The starting design is a 72-residue minibinder that lays its second and fourth helices against a mostly helical face of its target, an HNH domain-containing protein from Eubacteriales.

Target: MARSIMQVGRYCYICKKEYNLYTTTNLEEHHVFGGPLRSLSEHYGLKVYLCHRHHNEPPTGVHFDATARWRLERDAKRAFDQRHGAGMLDKLIKKVQEDKADAV

Starting design: MSKEKREQIIKRSLELLKDLDNDDKMDEFFAIVKELAKSKSGREVIRELIRILRKMDDKYQPIIRALRFALQ

Every structure and binding outcome here is computed, not measured.

The binder's Met26, Phe30 and Ile63 gather around target Trp70, while its Phe69 rests on target His63, Ala66 and Arg69. Salt bridges join binder Asp23, Asp27 and Arg65 to target Arg74, Arg71 and Glu73, respectively.

## Trial 1: L20Q and P62L

The L20Q and P62L edits greatly boost predicted affinity. In the binder's fourth helix, Pro62 only grazes the target, whereas Leu62 lies against target Phe33, Glu73 and Lys77. In a binder loop, Gln20 sits closer to target Trp70 than leucine does and makes a backbone hydrogen bond to target Arg74. Binder Asp21 also gains a salt bridge to target Arg78, and binder Gln61 meets target Asp90 and Lys94. Either edit may be responsible, and both enter the running best.

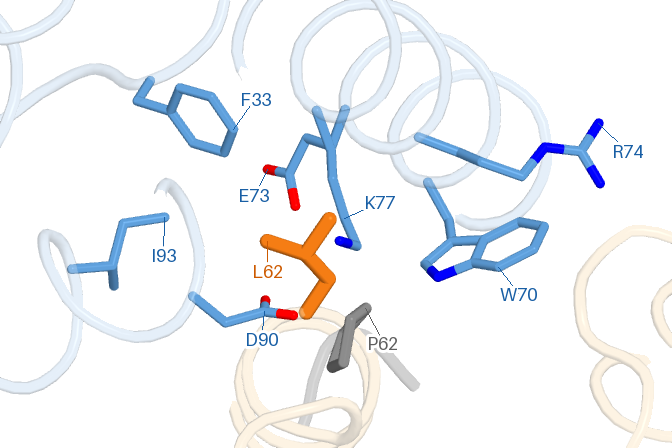
P62L, with the old side chain gray, the new one orange, and target residues including Phe33, Glu73 and Lys77 blue. In every panel, a dashed line is a polar contact in that particular model; the text counts only contacts that most of the models share.

## Trial 2: E15M and L62A

If E15M and L62A are applied, predicted binding falls sharply. Binder position 15 has no lasting target contact either way. Ala62 seems too short to replace leucine's packing, and neighboring Gln61 loses its contacts too.

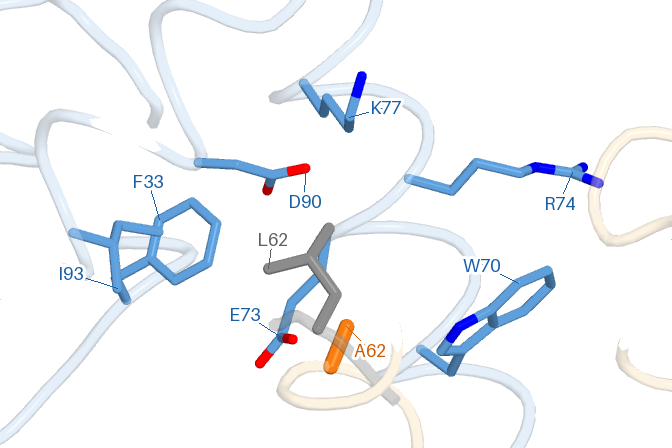
L62A beside target Phe33, Glu73 and Lys77.

## Trial 3: L62A and F69R

In silico, L62A with F69R should lower affinity greatly. The model cannot place this variant reliably, so its contacts are unknown, though losing leucine's packing is a plausible cause.

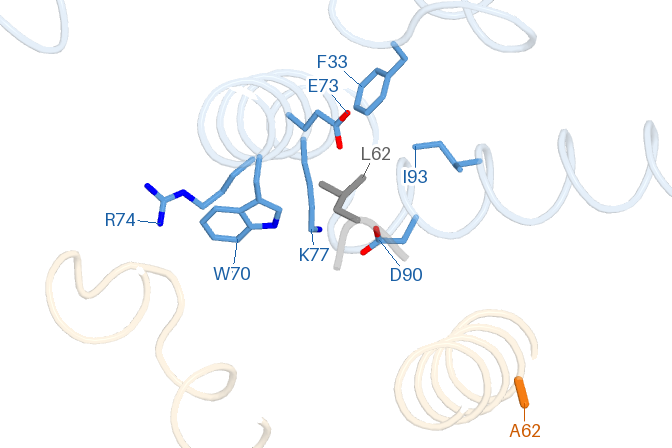
L62A laid onto the earlier design's pose, near target Phe33, Glu73 and Lys77.

## Trial 4: D58E and L62M

The D58E and L62M edits severely compromise predicted affinity. Binder Met62 keeps leucine's partners, but loop residue 58 trades a salt bridge with target Lys94 for contact with target Lys91. The longer acid may misplace its charge, although methionine could also contribute.

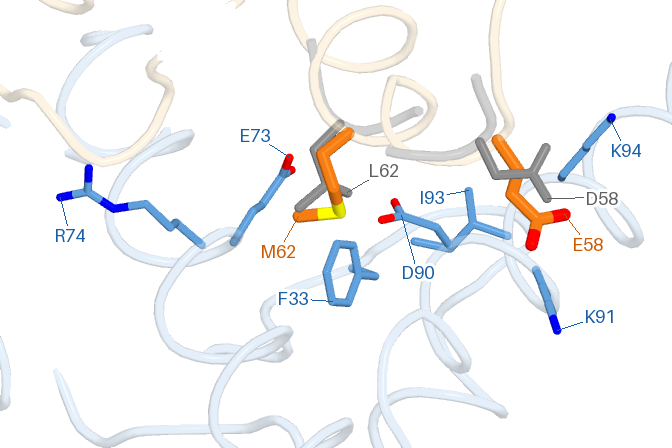
L62M and D58E with target Phe33, Glu73, Lys91 and Lys94.

## Trial 5: Q20M and L62P

With Q20M and L62P, binding is expected to drop steeply. Binder Met20 and Pro62 merely brush target Trp70. The hydrogen bond to target Arg74, the bridge to target Arg78 and the packing of binder Gln61 all disappear, undoing the first trial's gains.

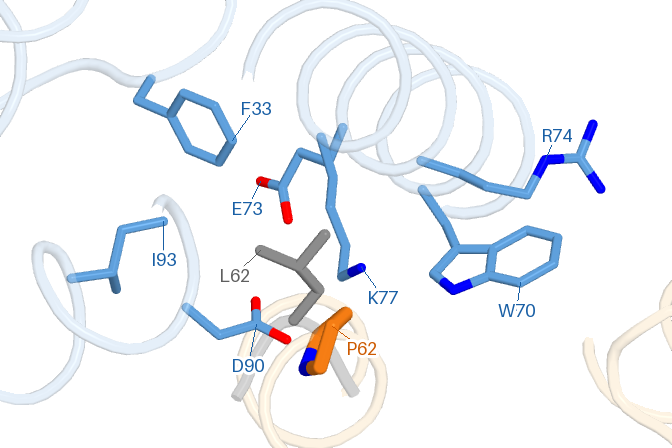
L62P near target Phe33, Trp70 and Lys77.

## Trial 6: D23E and F69R

By computation, D23E with F69R should lower affinity. Binder Glu23 bridges target Arg71 as well as Arg74, and binder Arg69 bridges target Glu73. Each also approaches a like charge, target Glu18 and Arg69 respectively, and binder Gln20 loses its hydrogen bond. These costs may outweigh the new pairings.

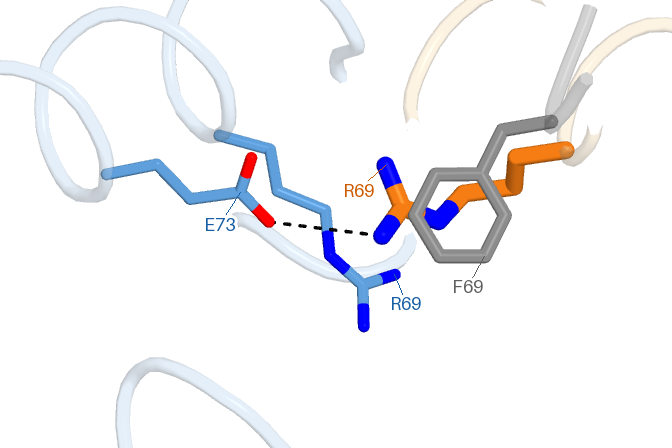
F69R beside target Arg69 and Glu73.

## Trial 7: D27T and R65K

The D27T and R65K edits compromise modelled affinity. Binder Lys65 preserves the bridge to target Glu73 and adds contact with target Leu37. In the binder's second helix, neutral Thr27 gives up the bridge to target Arg71, the likelier cost.

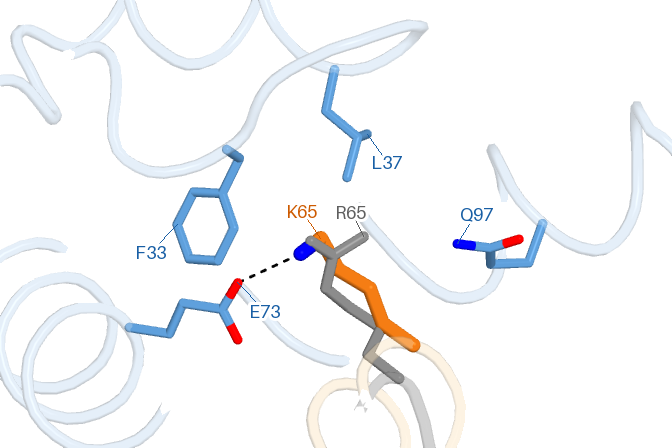
R65K with target Leu37 and Glu73.

## Trial 8: D21P and I63V

If D21P and I63V are applied, predicted binding goes down. Binder Val63 still touches target Trp70, but Pro21 forfeits the bridge to target Arg78. Adjacent binder Gln20 loses both packing and hydrogen bond, suggesting that proline distorts the loop.

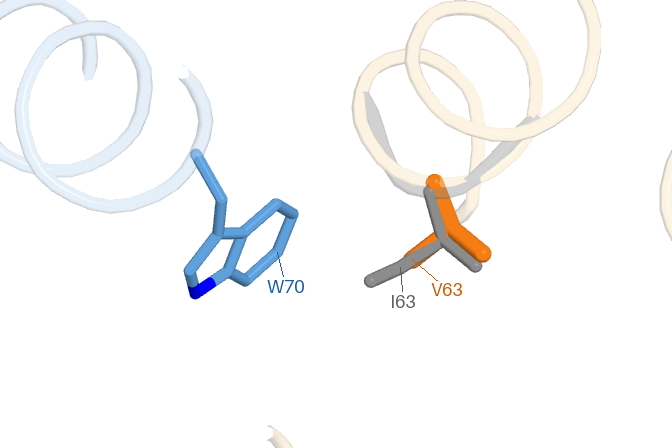
I63V against target Trp70.

## Trial 9: I63Y and F69Q

In silico, I63Y with F69Q should reduce affinity. Binder Tyr63 stays on target Trp70, and binder Gln69 keeps its contact with target Arg69 while adding a hydrogen bond to it. The contacts do not explain the decline.

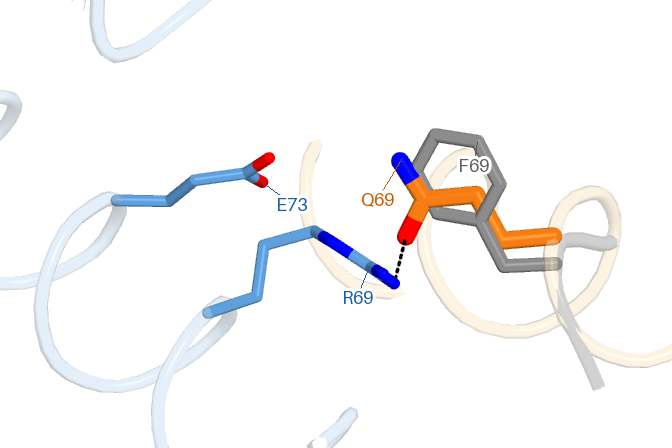
F69Q beside target Arg69 and Glu73.

## Trial 10: A66F and F69R

The A66F and F69R edits boost predicted affinity. Where the binder's alanine hardly reaches target Trp70, Phe66 settles against both that ring and target Ala66. Binder Arg69 again bridges target Glu73 while lying near the like charge of target Arg69. Since F69R also appears in two losing trials, the new aromatic packing is the likelier benefit, though no variant isolates it. Both edits join the running best.

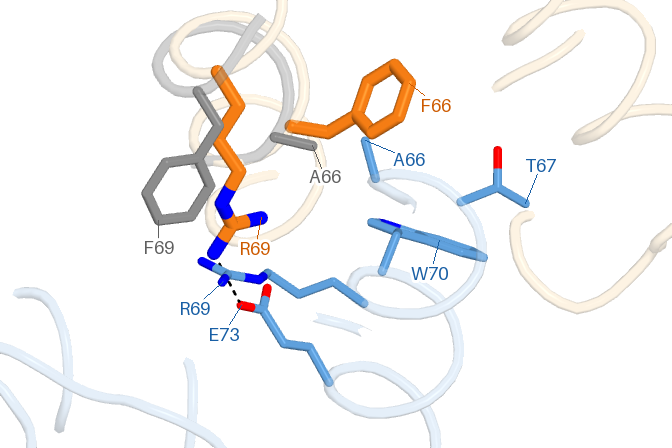
A66F and F69R with target Ala66, Arg69, Trp70 and Glu73.

## Trial 11: D58S and L62F

With D58S and L62F, binding is expected to go down. Binder Phe62 keeps leucine's partners and extends to target Leu89 and Ile93, but Ser58 loses the bridge to target Lys94. The broader packing may not repay the lost charge pair.

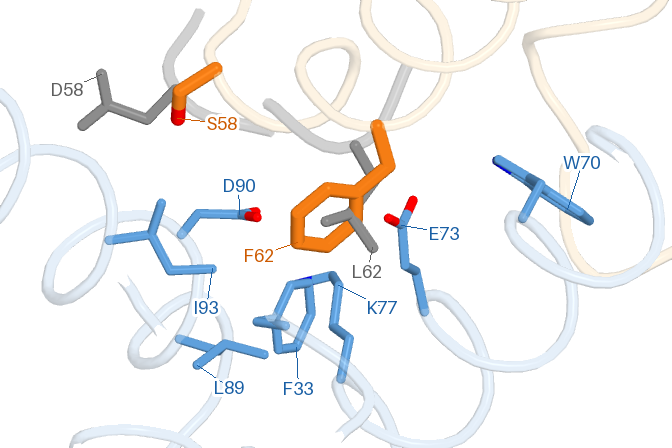
L62F and D58S with target Phe33, Leu89, Asp90 and Ile93.

## Trial 12: L62Y and R69K

In the model, L62Y with R69K should lower affinity sharply. Binder Tyr62 leaves target Phe33 and Glu73 for Trp70 and Asp90, while binder Lys69 holds neither of arginine's partners. Salt bridges form elsewhere and binder Gln20 loses its hydrogen bond, suggesting a shifted, poorer fit.

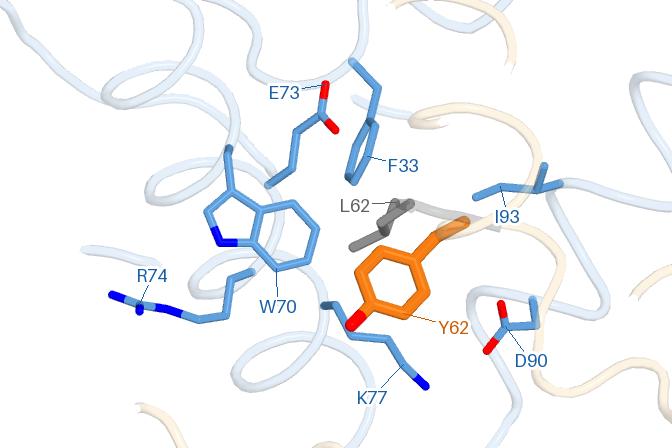
L62Y among target Phe33, Trp70, Lys77 and Asp90.

## Trial 13: D21Y and Q61K

The D21Y and Q61K edits weaken predicted affinity. Binder Tyr21 lies against target Arg74 and Arg78 but lacks the charge for aspartate's salt bridge. Binder Lys61 only skims target Asp90, where glutamine packs, perhaps repelled by target Lys94.

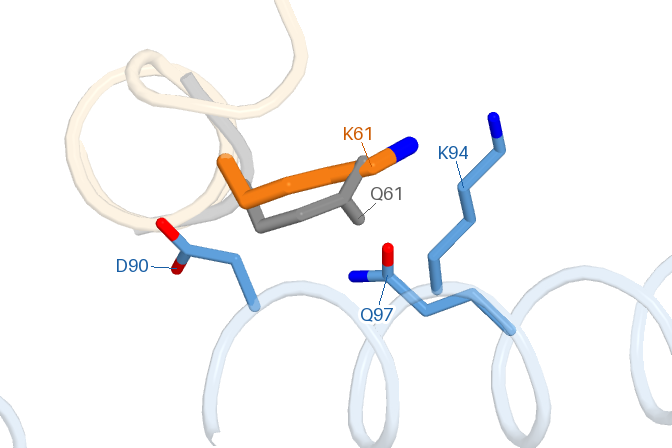
Q61K near target Asp90, Lys94 and Gln97.

## Trial 14: M26I and R65N

If M26I and R65N are applied, computed binding declines. Binder Ile26 remains on target Trp70. The short, neutral Asn65 exchanges the bridge to target Glu73 for a hydrogen bond to target Gln97, possibly a poor trade.

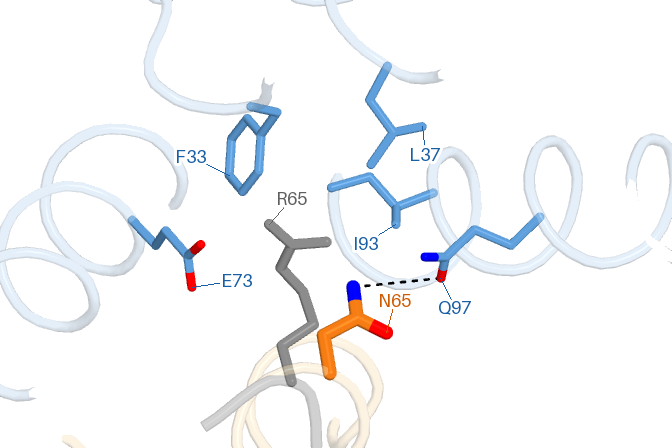
R65N with target Glu73 and Gln97.

## Trial 15: D21P and D58E

In silico, D21P with D58E should cut affinity greatly. The binder's loops lose their bridges to target Arg78 and Lys94, its Gln20 loses the hydrogen bond, and its Ile63 leaves target Trp70. This fits a role for both aspartates as anchors.

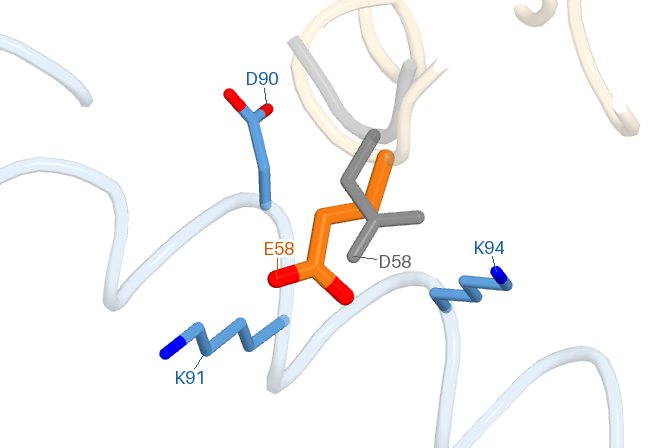
D58E beside target Asp90, Lys91 and Lys94.

## Trial 16: Q61S and R65Y

The Q61S and R65Y edits severely compromise modelled affinity. Binder Ser61 gains hydrogen bonds to target Asp90 and Gln97, and Tyr65 spreads over target Phe33, Leu37 and Glu73. Yet arginine's salt bridge is gone, and binder Phe30 and Phe66 leave target Thr67 and Trp70, respectively. The new contacts apparently come at the expense of more valuable ones.

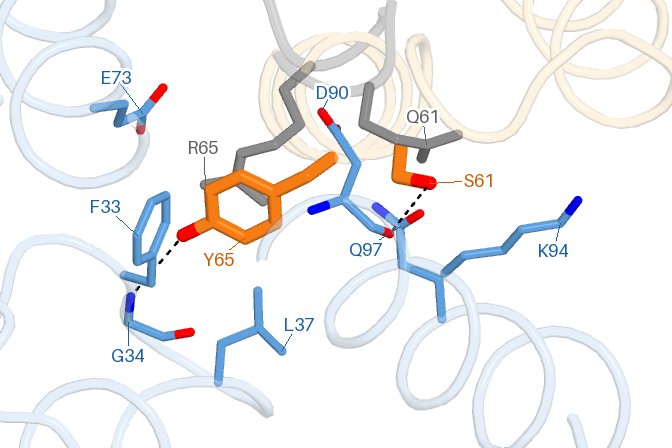
R65Y and Q61S with target Phe33, Leu37, Glu73 and Asp90.

## Trial 17: Q20R and L62Y

With Q20R and L62Y, predicted binding falls steeply. No dependable pose emerges, so contacts cannot explain the loss. Repulsion between binder Arg20 and target Arg74 is one possibility.

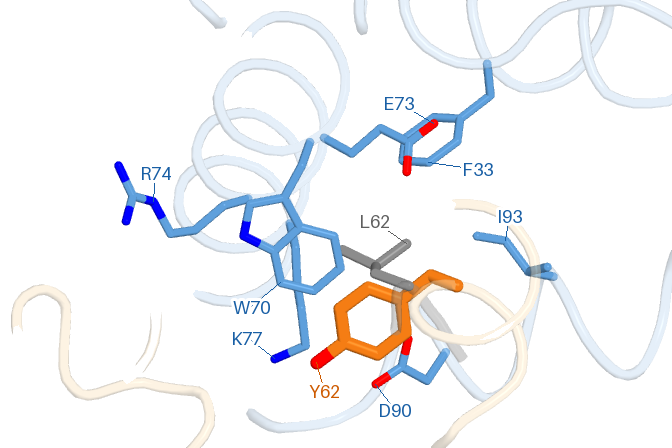
L62Y with target Phe33, Trp70 and Arg74.

## Trial 18: L62I and F66Y

By computation, L62I with F66Y should leave affinity about the same. Binder Ile62 keeps target Phe33 and Glu73, exchanging Lys77 for Trp70 and Arg74, and binder Tyr66 retains phenylalanine's partners. Similar side chains seem to do similar work, and the running best is unchanged.

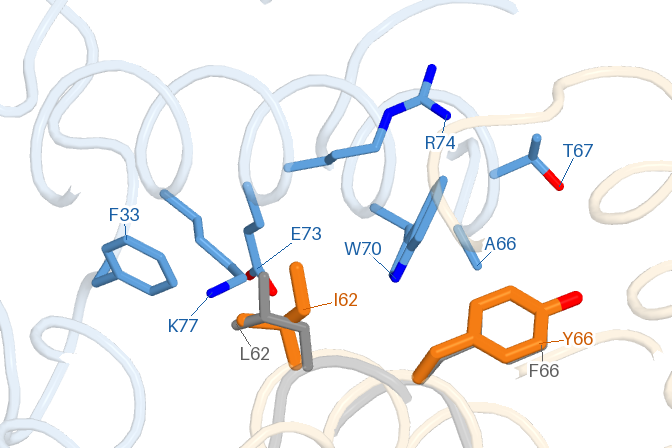
L62I and F66Y with target Phe33, Ala66, Trp70 and Glu73.

## What the predictions favor

The best design comes from trial 10 and carries L20Q, P62L, A66F and F69R. It has a confidently modelled interface and is predicted to bind far better than the starting design.

Final design: MSKEKREQIIKRSLELLKDQDNDDKMDEFFAIVKELAKSKSGREVIRELIRILRKMDDKYQLIIRFLRRALQ

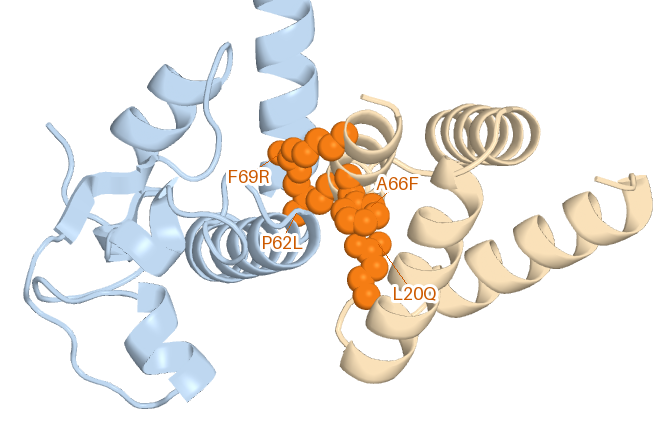
The final complex, with the target pale blue, the binder pale orange, and side chains that differ from the start as orange spheres.

The predictions favor a nonpolar cluster around target Trp70, made of binder Met26, Phe30, Ile63 and an aromatic ring at 66, with Gln20 alongside. Binder position 62 does best with leucine or isoleucine against target Phe33 and Glu73.

Around this core, the predictions favor complementary charges: binder aspartates at 21, 23, 27 and 58 for target Arg78, Arg74, Arg71 and Lys94, and binder Arg65 for target Glu73. Glutamine suits binder position 61, beside target Asp90. Binder Arg69 is accommodated, but its own value is uncertain.

Because the edits come in pairs, advice on single positions is an inference. The predictions argue against alanine, proline or tyrosine at binder position 62 and give no support for methionine or phenylalanine there. They also disfavor proline at 21, lengthening Asp23 or Asp58 to glutamate, and surrendering a salt bridge for extra contacts elsewhere.